Client: The target is Pseudomonas cobalamin biosynthesis protein CobE: MPDPVIIAGLGCRRGCTAAELHELLEKTLEQFALPLSALDGLASSTRKRGEAGLLQLAAGLGLPLDFYTAEQLMPYESQLSEGSEFVRELTGAASVAEASALAGAVERTGRSASLLCRKRRSTAATLAIARA

The starting nanobody, numbered sequentially along its chain, is: DVQLVESGGGLVQPGGSLRLSCAASGDIFNILLMGWYRQAPGKQRELVATIASGGDTNYADSVKGRFTISRDNAKNTVYLQMNSLRPEDTAVYYCNAIGQGRGRRLTEYWGQGTLVTVSS

Structure prediction before any mutation:
């Protein structure tokens, strides 16, 4: 069986720090009993390509960081939003974190992906983890 | 690999100005972020300012309104215009860059530093 590929997807507000992103990642990995070494890469939206915090996080961890266009994310956003509209209104729209994690895992493997960790939030950031 | 060379440091009186430059050379393909950090004696290195390849900037609160970061992508050079300098700005200023290396991994590069002293 091929080894699983694990991708962390990240969303953030403009100017979110690398420290906040790193803290959210560490807390989430601890909660799900995953070591940092389990991650194969990071993912986000192309709208976040200029966010220094994301770039600094990826460089500090030594991980690939891949960006996906709105068009590339749309199939995954549709999949995630098949839940009730009431739930979407309470929790917000499908997140860049979840969609980009799924997109990254599928792109790396060519296999379907599922979320290991649904969206987690901090003040300015969101994180999800996908496996394929 | 990427090499970063800072210039423009020196001694200046409080209220004065300096302009730092940092030129990147070597394997400079896909530099995504450039910036400046500083380290005062006995303190940890701290972020001063960053500029992404698309032009987005970020500043430490302590320098907002006094410092301006800019870049010239054709020359792979970043500048830090430092105005209204204060004694607490005294530090070694380090250029920093983040670029995409082999296998799409991001690598962080550091310059050797240039000393800025703000004193009467």
């Amino acid at each position: 069986m091929p080894d699983p590929v694990i991708i962390a997807g990240l969303g953030c507000r403009r100017g979110c720090t690398a420290a906040e992103l790193h803290e959210l990642l560490e807390k989430t990995l601890e909660q799900f009993a995953l070591p940092l070494s389990a991650l194969d890469g990071l993912a986000s939206s192309t709208r976040k390509r200029g966010e220094a915090g994301l770039l600094q996080l990826a460089a500090g961890l030594g991980l690939p960081l891949d960006f996906y266009t709105a068009e590339q994310l749309m199939p995954y956003e549709s999949q995630l939003s098949e839940g009730s509209e009431f739930v979407r209104e309470l929790t917000g729209a499908a997140s860049v974190a979840e969609a980009s994690a799924l997109a990254g895992a599928v792109e790396r493997t060519g296999r379907s992906a599922s979320l290991l960790c649904r969206k987690r939030r901090s003040t300015a950031a969101t994180l999800a983890i996908a496996r394929a | 690999d990427v090499q970063l060379v800072e210039s423009g440091g020196g001694l200046v009186q409080p209220g004065g100005s300096l302009r730092l430059s940092c030129a990147a050379s070597g394997d400079i393909f896909n530099i995504l972020l450039m910036g400046w950090y500083r380290q005062a004696p006995g303190k940890q290195r701290e972020l001063v300012a960053t500029i992404a390849s698309g032009g987005d900037t970020n500043y430490a609160d302590s320098v907002k309104g006094r410092f301006t970061i800019s870049r010239d992508n054709a020359k792979n050079t970043v500048y830090l215009q430092m105005n209204s300098l204060r004694p607490e700005d005294t530090a070694v200023y380090y250029c920093n860059a983040i670029g995409q290396g082999r296998g799409r991994r991001l690598t962080e590069y550091w310059g050797q530093g240039t000393l800025v002293t703000v004193s009467s």

Consultant: None of these binders has been made or tested, so every structure and outcome is a prediction.

Client: In the first trial, does mutating binder Thr107 to Tyr compromise binding?

Consultant: No, it's a predicted improvement. In the CDR3 loop, threonine makes no lasting target contact, while the larger tyrosine grazes target Ala59. Other contacts shift too, with binder Asn58 gaining a hydrogen bond to target Arg14, so the benefit may be indirect. This becomes the current lead.

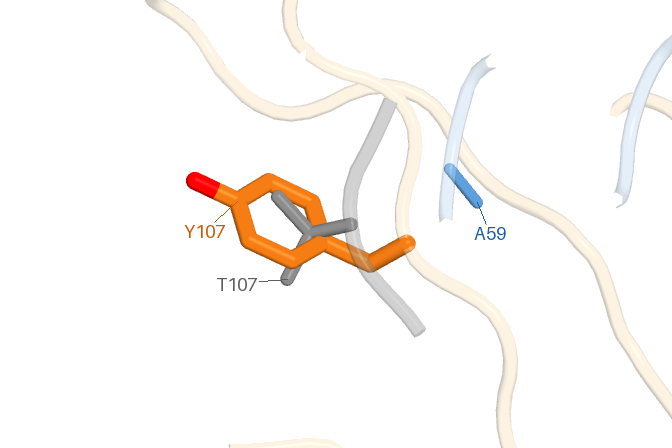
Thr107 to Tyr, with the old side chain gray, the new one orange and target Ala59 blue. Throughout, dashed lines are the polar contacts of just the one model drawn; only those that persist from model to model count as bonds in the text.

Client: How do Gly99 to Ala and Arg105 to Phe together affect the thermodynamic favourability of binding?

Consultant: It is predicted to go up, and both are kept. Position 105 trades a hydrogen bond to the target's Gly62 backbone for a ring lying against Gly62, Leu63 and Pro64, plausibly a better match for that nonpolar loop. Binder Arg104 gains a backbone hydrogen bond with target Leu65. Position 99 has no steady contact before or after, but neither mutation can take sole credit.

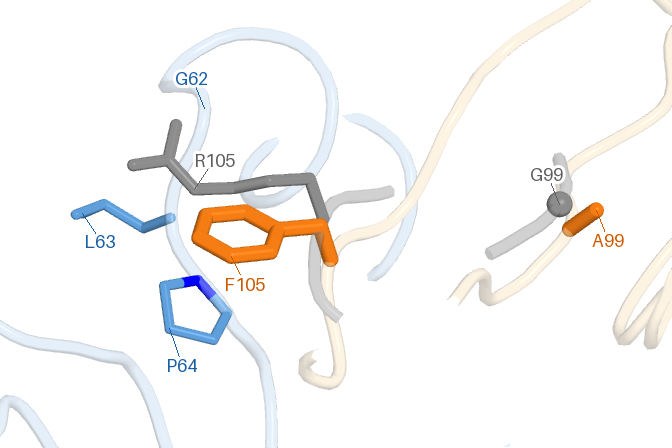
Arg105 to Phe and Gly99 to Ala, with target Gly62, Leu63 and Pro64.

Client: Does Thr57 to Val, in CDR2, reduce binding?

Consultant: No, predicted binding holds. Either residue hydrogen-bonds to target Arg14 through its backbone, which may explain the tolerance. Binder Asp56 gains a salt bridge to that arginine without evident benefit, and the current lead stays.

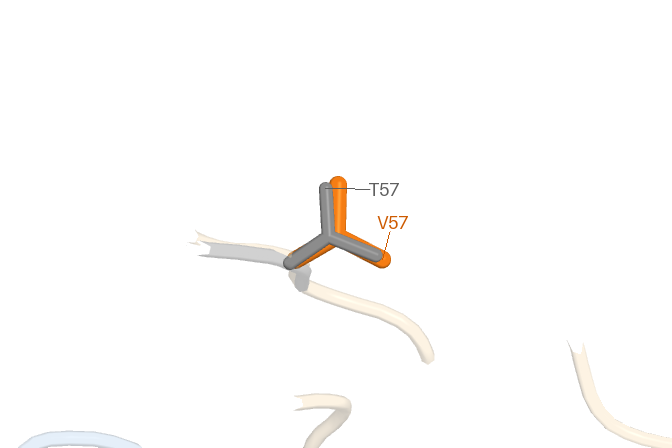
Thr57 to Val, with no target residue near enough to draw.

Client: Are Leu32 to Gln and Phe105 to Val expected to increase affinity?

Consultant: No, little change is expected, and neither is kept. In CDR1, glutamine only brushes target Leu55, where leucine packs. Valine retains target Gly62 but loses Leu63 and Pro64. New hydrogen bonds from binder Asn58 to target Arg14 and Gly50 may compensate.

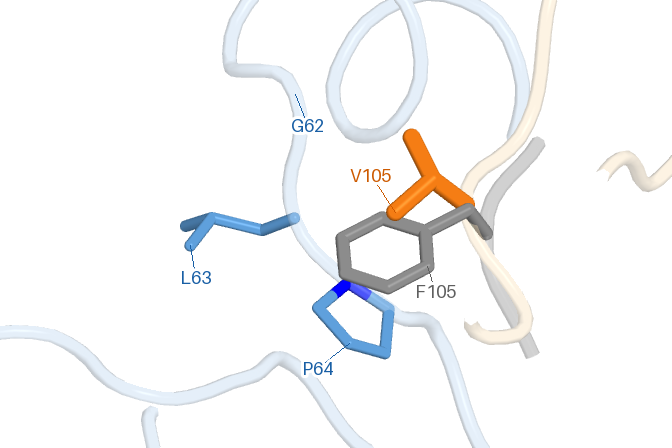
Phe105 to Val, with target Gly62, Leu63 and Pro64.

Client: Does Ile98 to Ser compromise binding relative to the current lead?

Consultant: Yes, severely, the prediction says. This CDR3 isoleucine rests against Leu55 and Gln56 on the target's helix. Small, polar serine probably forfeits that hydrophobic packing, though the variant cannot be placed reliably.

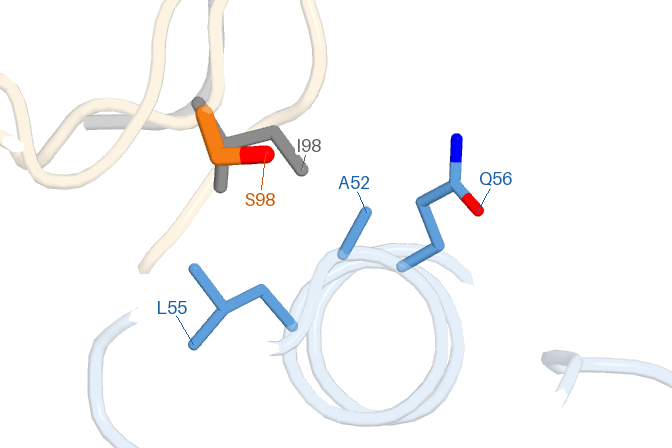
Ile98 to Ser, overlaid on the earlier design's pose, with target Ala52, Leu55 and Gln56.

Client: How does the favourability of binding respond to Phe105 to Pro with Glu108 to Tyr?

Consultant: It goes down in the model. Proline only skims the target loop that phenylalanine covers. Tyr108 replaces glutamate's hydrogen bond to target Gln56 with one to that residue's backbone and packs against Ala59. Backbone hydrogen bonds from binder Thr57 and Arg104 disappear. Poorer loop packing may contribute, but either mutation could be responsible.

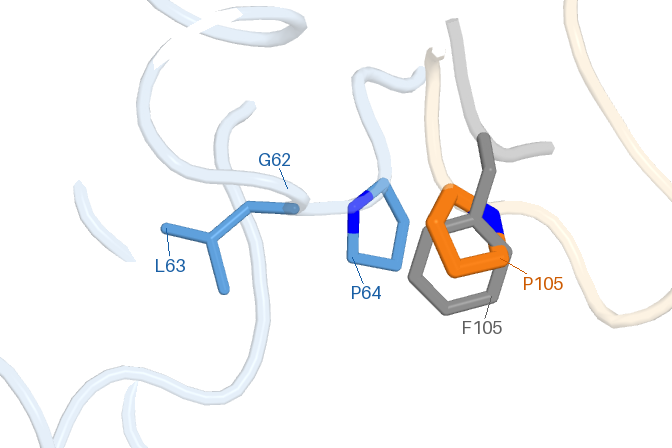
Phe105 to Pro, with target Gly62, Leu63 and Pro64.

Client: Does Leu33 to Tyr reduce binding?

Consultant: Yes, predicted binding falls sharply. This CDR1 leucine fits against target Gly50, Ala52 and Leu55. Tyrosine may be too bulky for the spot, although there is no trustworthy structure of the variant to confirm that.

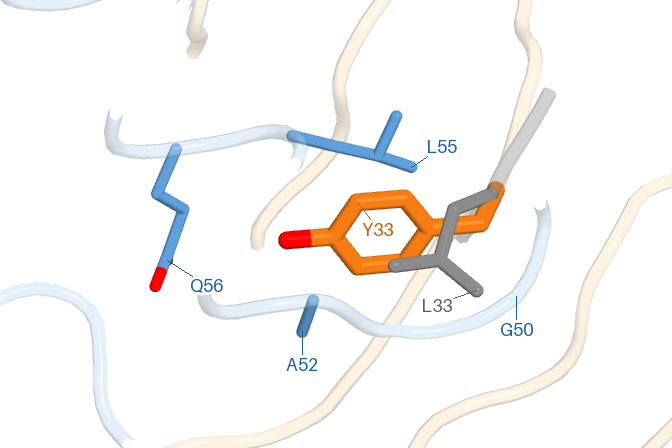
Leu33 to Tyr, with target Gly50, Ala52, Leu55 and Gln56.

Client: Is Leu106 to Val expected to increase affinity?

Consultant: Yes, an increase is expected, and valine joins the current lead. Both side chains reach from CDR3 into the hydrophobic patch of target Leu55, Ala58, Ala59 and Leu65. The unchanged contacts don't explain the gain; perhaps the shorter, beta-branched valine fits with less strain.

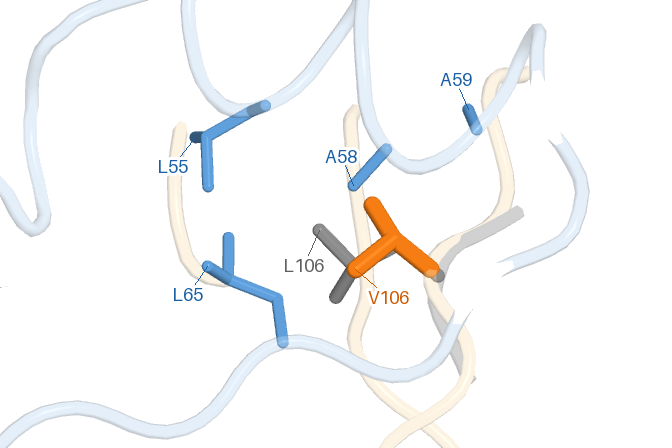
Leu106 to Val, with target Leu55, Ala58, Ala59 and Leu65.

Client: Do Leu33 to Arg and Gly103 to Glu compromise binding?

Consultant: Yes, the predicted loss is large, and no dependable binding arrangement emerges. Arginine brings length and charge to leucine's nonpolar site, while glutamate replaces a CDR3 glycine that grazes target Pro64. The tyrosine trial makes position 33 a suspect, but this pair doesn't isolate it.

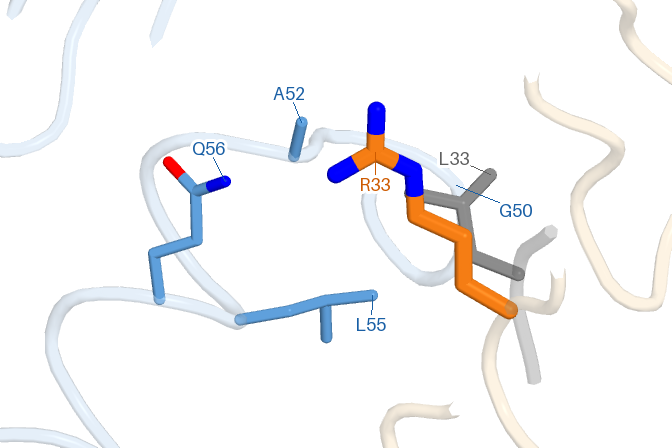
Leu33 to Arg, with target Gly50, Ala52, Leu55 and Gln56.

Client: How does Gly103 to Asn affect the favourability of binding?

Consultant: It is essentially unaffected in the model, so glycine stays. Both residues make only glancing contact with target Pro64, suggesting that a side chain here has little to hold on to.

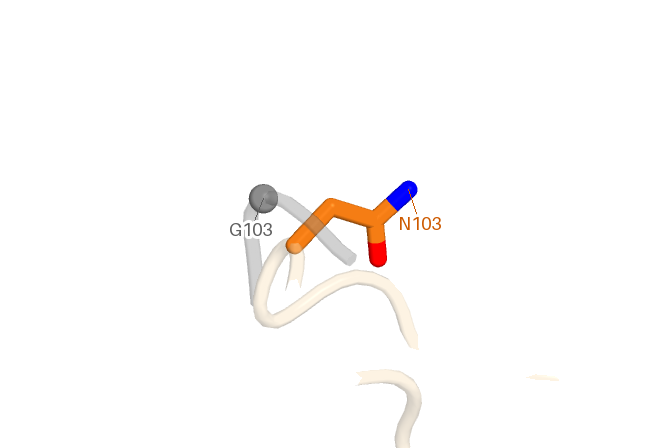
Gly103 to Asn, with no target residue near enough to draw.

Client: Do Leu32 to Lys and Arg104 to Trp reduce binding?

Consultant: Yes, a steep drop is predicted. Lysine gives up leucine's packing against target Leu55. Tryptophan keeps the backbone bond with target Leu65 and rests against Asp66, but loses arginine's salt bridge to that aspartate and its contact with Pro64. Both the hydrophobic and the electrostatic losses could matter.

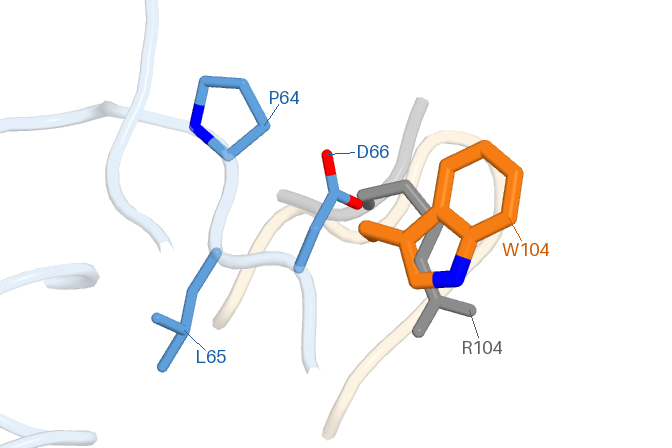
Arg104 to Trp, with target Pro64, Leu65 and Asp66.

Client: Is Thr57 to Val expected to increase affinity now that the current lead carries Val106?

Consultant: No, again no real change is expected. The backbone hydrogen bond to target Arg14 survives, so threonine's hydroxyl seems dispensable. The mutation isn't adopted.

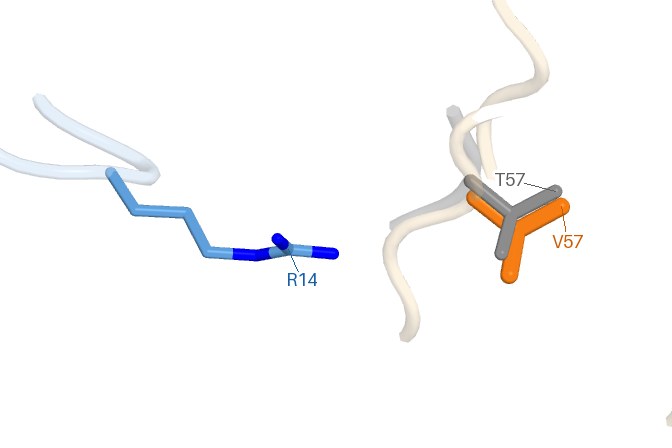
Thr57 to Val, with target Arg14.

Client: Do Gly103 to Leu and Phe105 to Gly compromise binding?

Consultant: Yes, modelled binding is far weaker. Position 103 still only brushes target Pro64, while position 105 goes from covering the target loop to scarcely reaching it. Binder Val106 also loses target Leu55. Removing the ring may both strip away packing and loosen CDR3, though Leu103 could contribute.

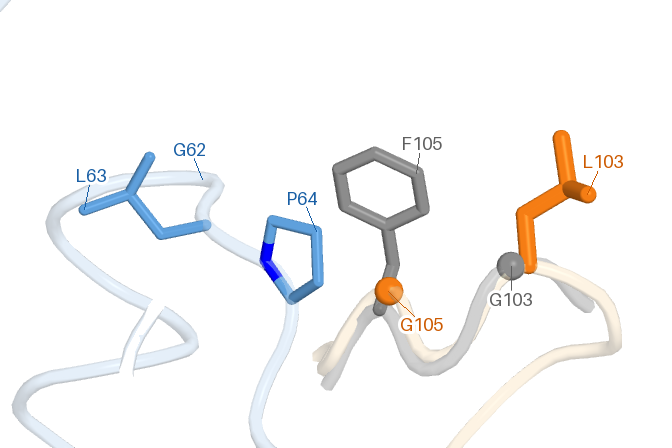
Phe105 to Gly and Gly103 to Leu, with target Gly62, Leu63 and Pro64.

Client: What does Arg104 to Pro do to the favourability of binding?

Consultant: It is computed to go down. Proline preserves the packing against target Pro64 and the backbone bond with Leu65, but cannot form the salt bridge with Asp66. That points to a role for the positive charge.

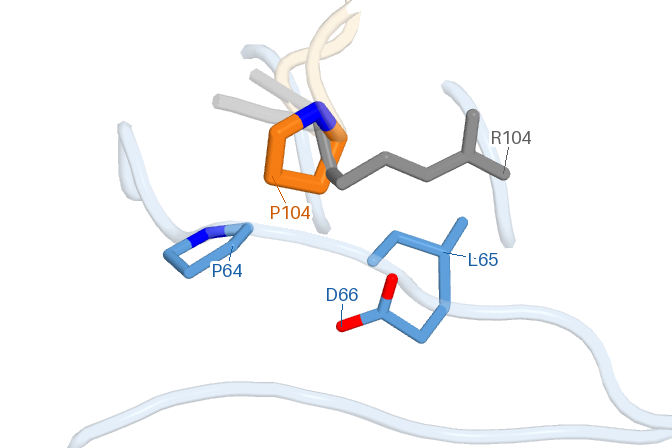
Arg104 to Pro, with target Pro64, Leu65 and Asp66.

Client: Do Asn58 to Lys and Arg104 to Lys reduce binding?

Consultant: No, binding is predicted to hold, and the current lead stands. In CDR2, Lys58 loses asparagine's hydrogen bond to target Arg14 and puts a like charge beside it, but gains a salt bridge with Glu51 and a hydrogen bond to the Gly50 backbone. Lys104 stays positive yet keeps only the backbone bond with target Leu65. Gains and losses may cancel.

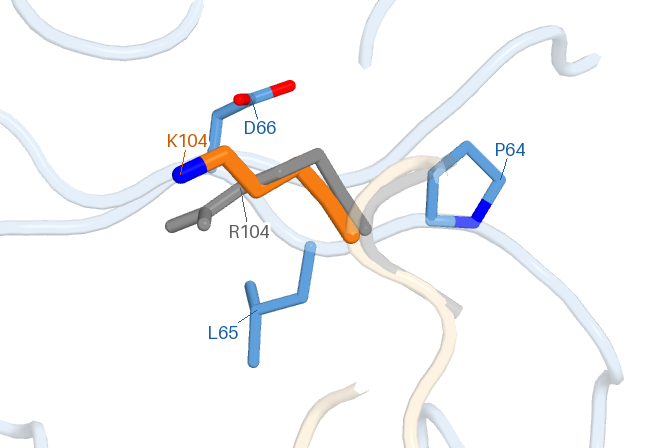
Arg104 to Lys, with target Pro64, Leu65 and Asp66.

Client: Are Ala52 to Val and Arg104 to Leu, both in the binder, expected to increase affinity?

Consultant: No, a decrease is expected. In CDR2, valine packs against target Gly50, which alanine hardly reaches. Leucine keeps the backbone bond with target Leu65, but loses Pro64 and meets Asp66 without a salt bridge. Lost charge would fit the other trials at 104, although valine's effect is not separated.

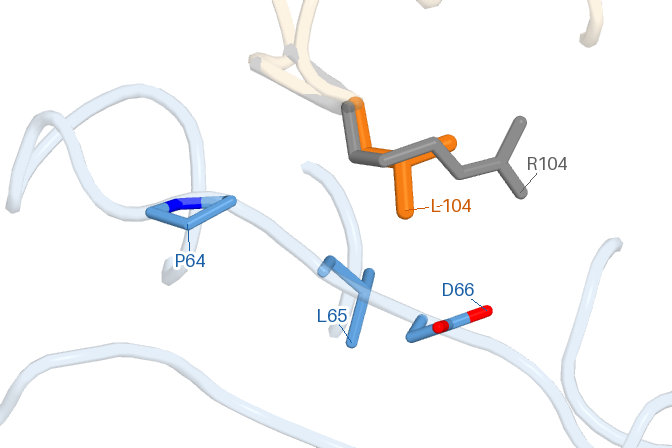
Arg104 to Leu, with target Pro64, Leu65 and Asp66.

Client: Does Ile98 to Val compromise binding?

Consultant: Yes, it weakens predicted binding. Valine, one carbon smaller, still meets target Leu55 but no longer Gln56. Together with the serine trial, this suggests that the position needs reach as well as hydrophobicity.

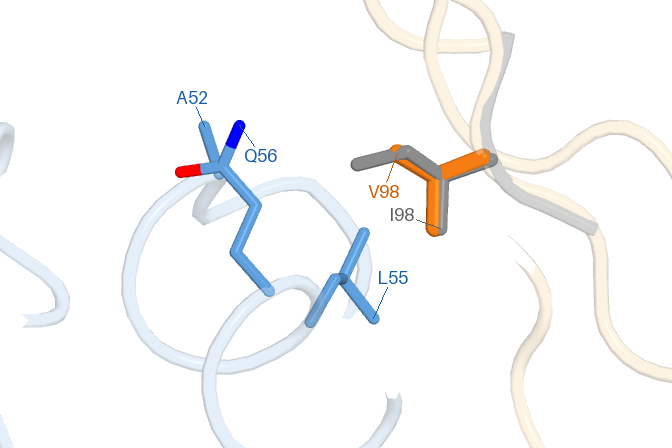
Ile98 to Val, with target Ala52, Leu55 and Gln56.

Client: Which design comes out best overall?

Consultant: The one combining Gly99 to Ala, Arg105 to Phe, Leu106 to Val and Thr107 to Tyr. Its interface is modelled with confidence, and it is predicted to bind far better than the starting nanobody: DVQLVESGGGLVQPGGSLRLSCAASGDIFNILLMGWYRQAPGKQRELVATIASGGDTNYADSVKGRFTISRDNAKNTVYLQMNSLRPEDTAVYYCNAIAQGRGRFVYEYWGQGTLVTVSS

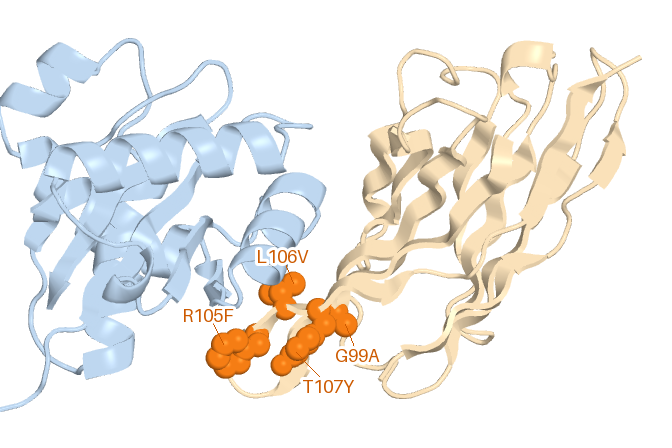
The whole final complex, with the target pale blue, the binder pale orange and side chains that differ from the start as orange spheres.

Client: What does this target want from a binder?

Consultant: The predictions favour closely sized aliphatic side chains around target Leu55: leucine at binder position 33, isoleucine at 98 and valine at 106, with Leu32 alongside. They also favour Phe105 against the target's Gly62 to Pro64 loop, although valine is tolerated in one pairing. At 104 they prefer a positive residue, with arginine pairing with target Asp66 while its backbone bonds to Leu65.

Hydrogen bonds surround this core, from binder Tyr37 and Glu108 to target Gln56, from binder Thr57 and Asn58 to target Arg14, and from binder Gln100 to the target's Leu65 backbone. Tyrosine is favoured at 107 despite its light contact.

The predictions argue against shrinking position 98 or putting a bulky residue at 33. On evidence mostly from paired mutations, they also discourage a positive charge at 32 or 33, an uncharged residue at 104, and glycine or proline at 105.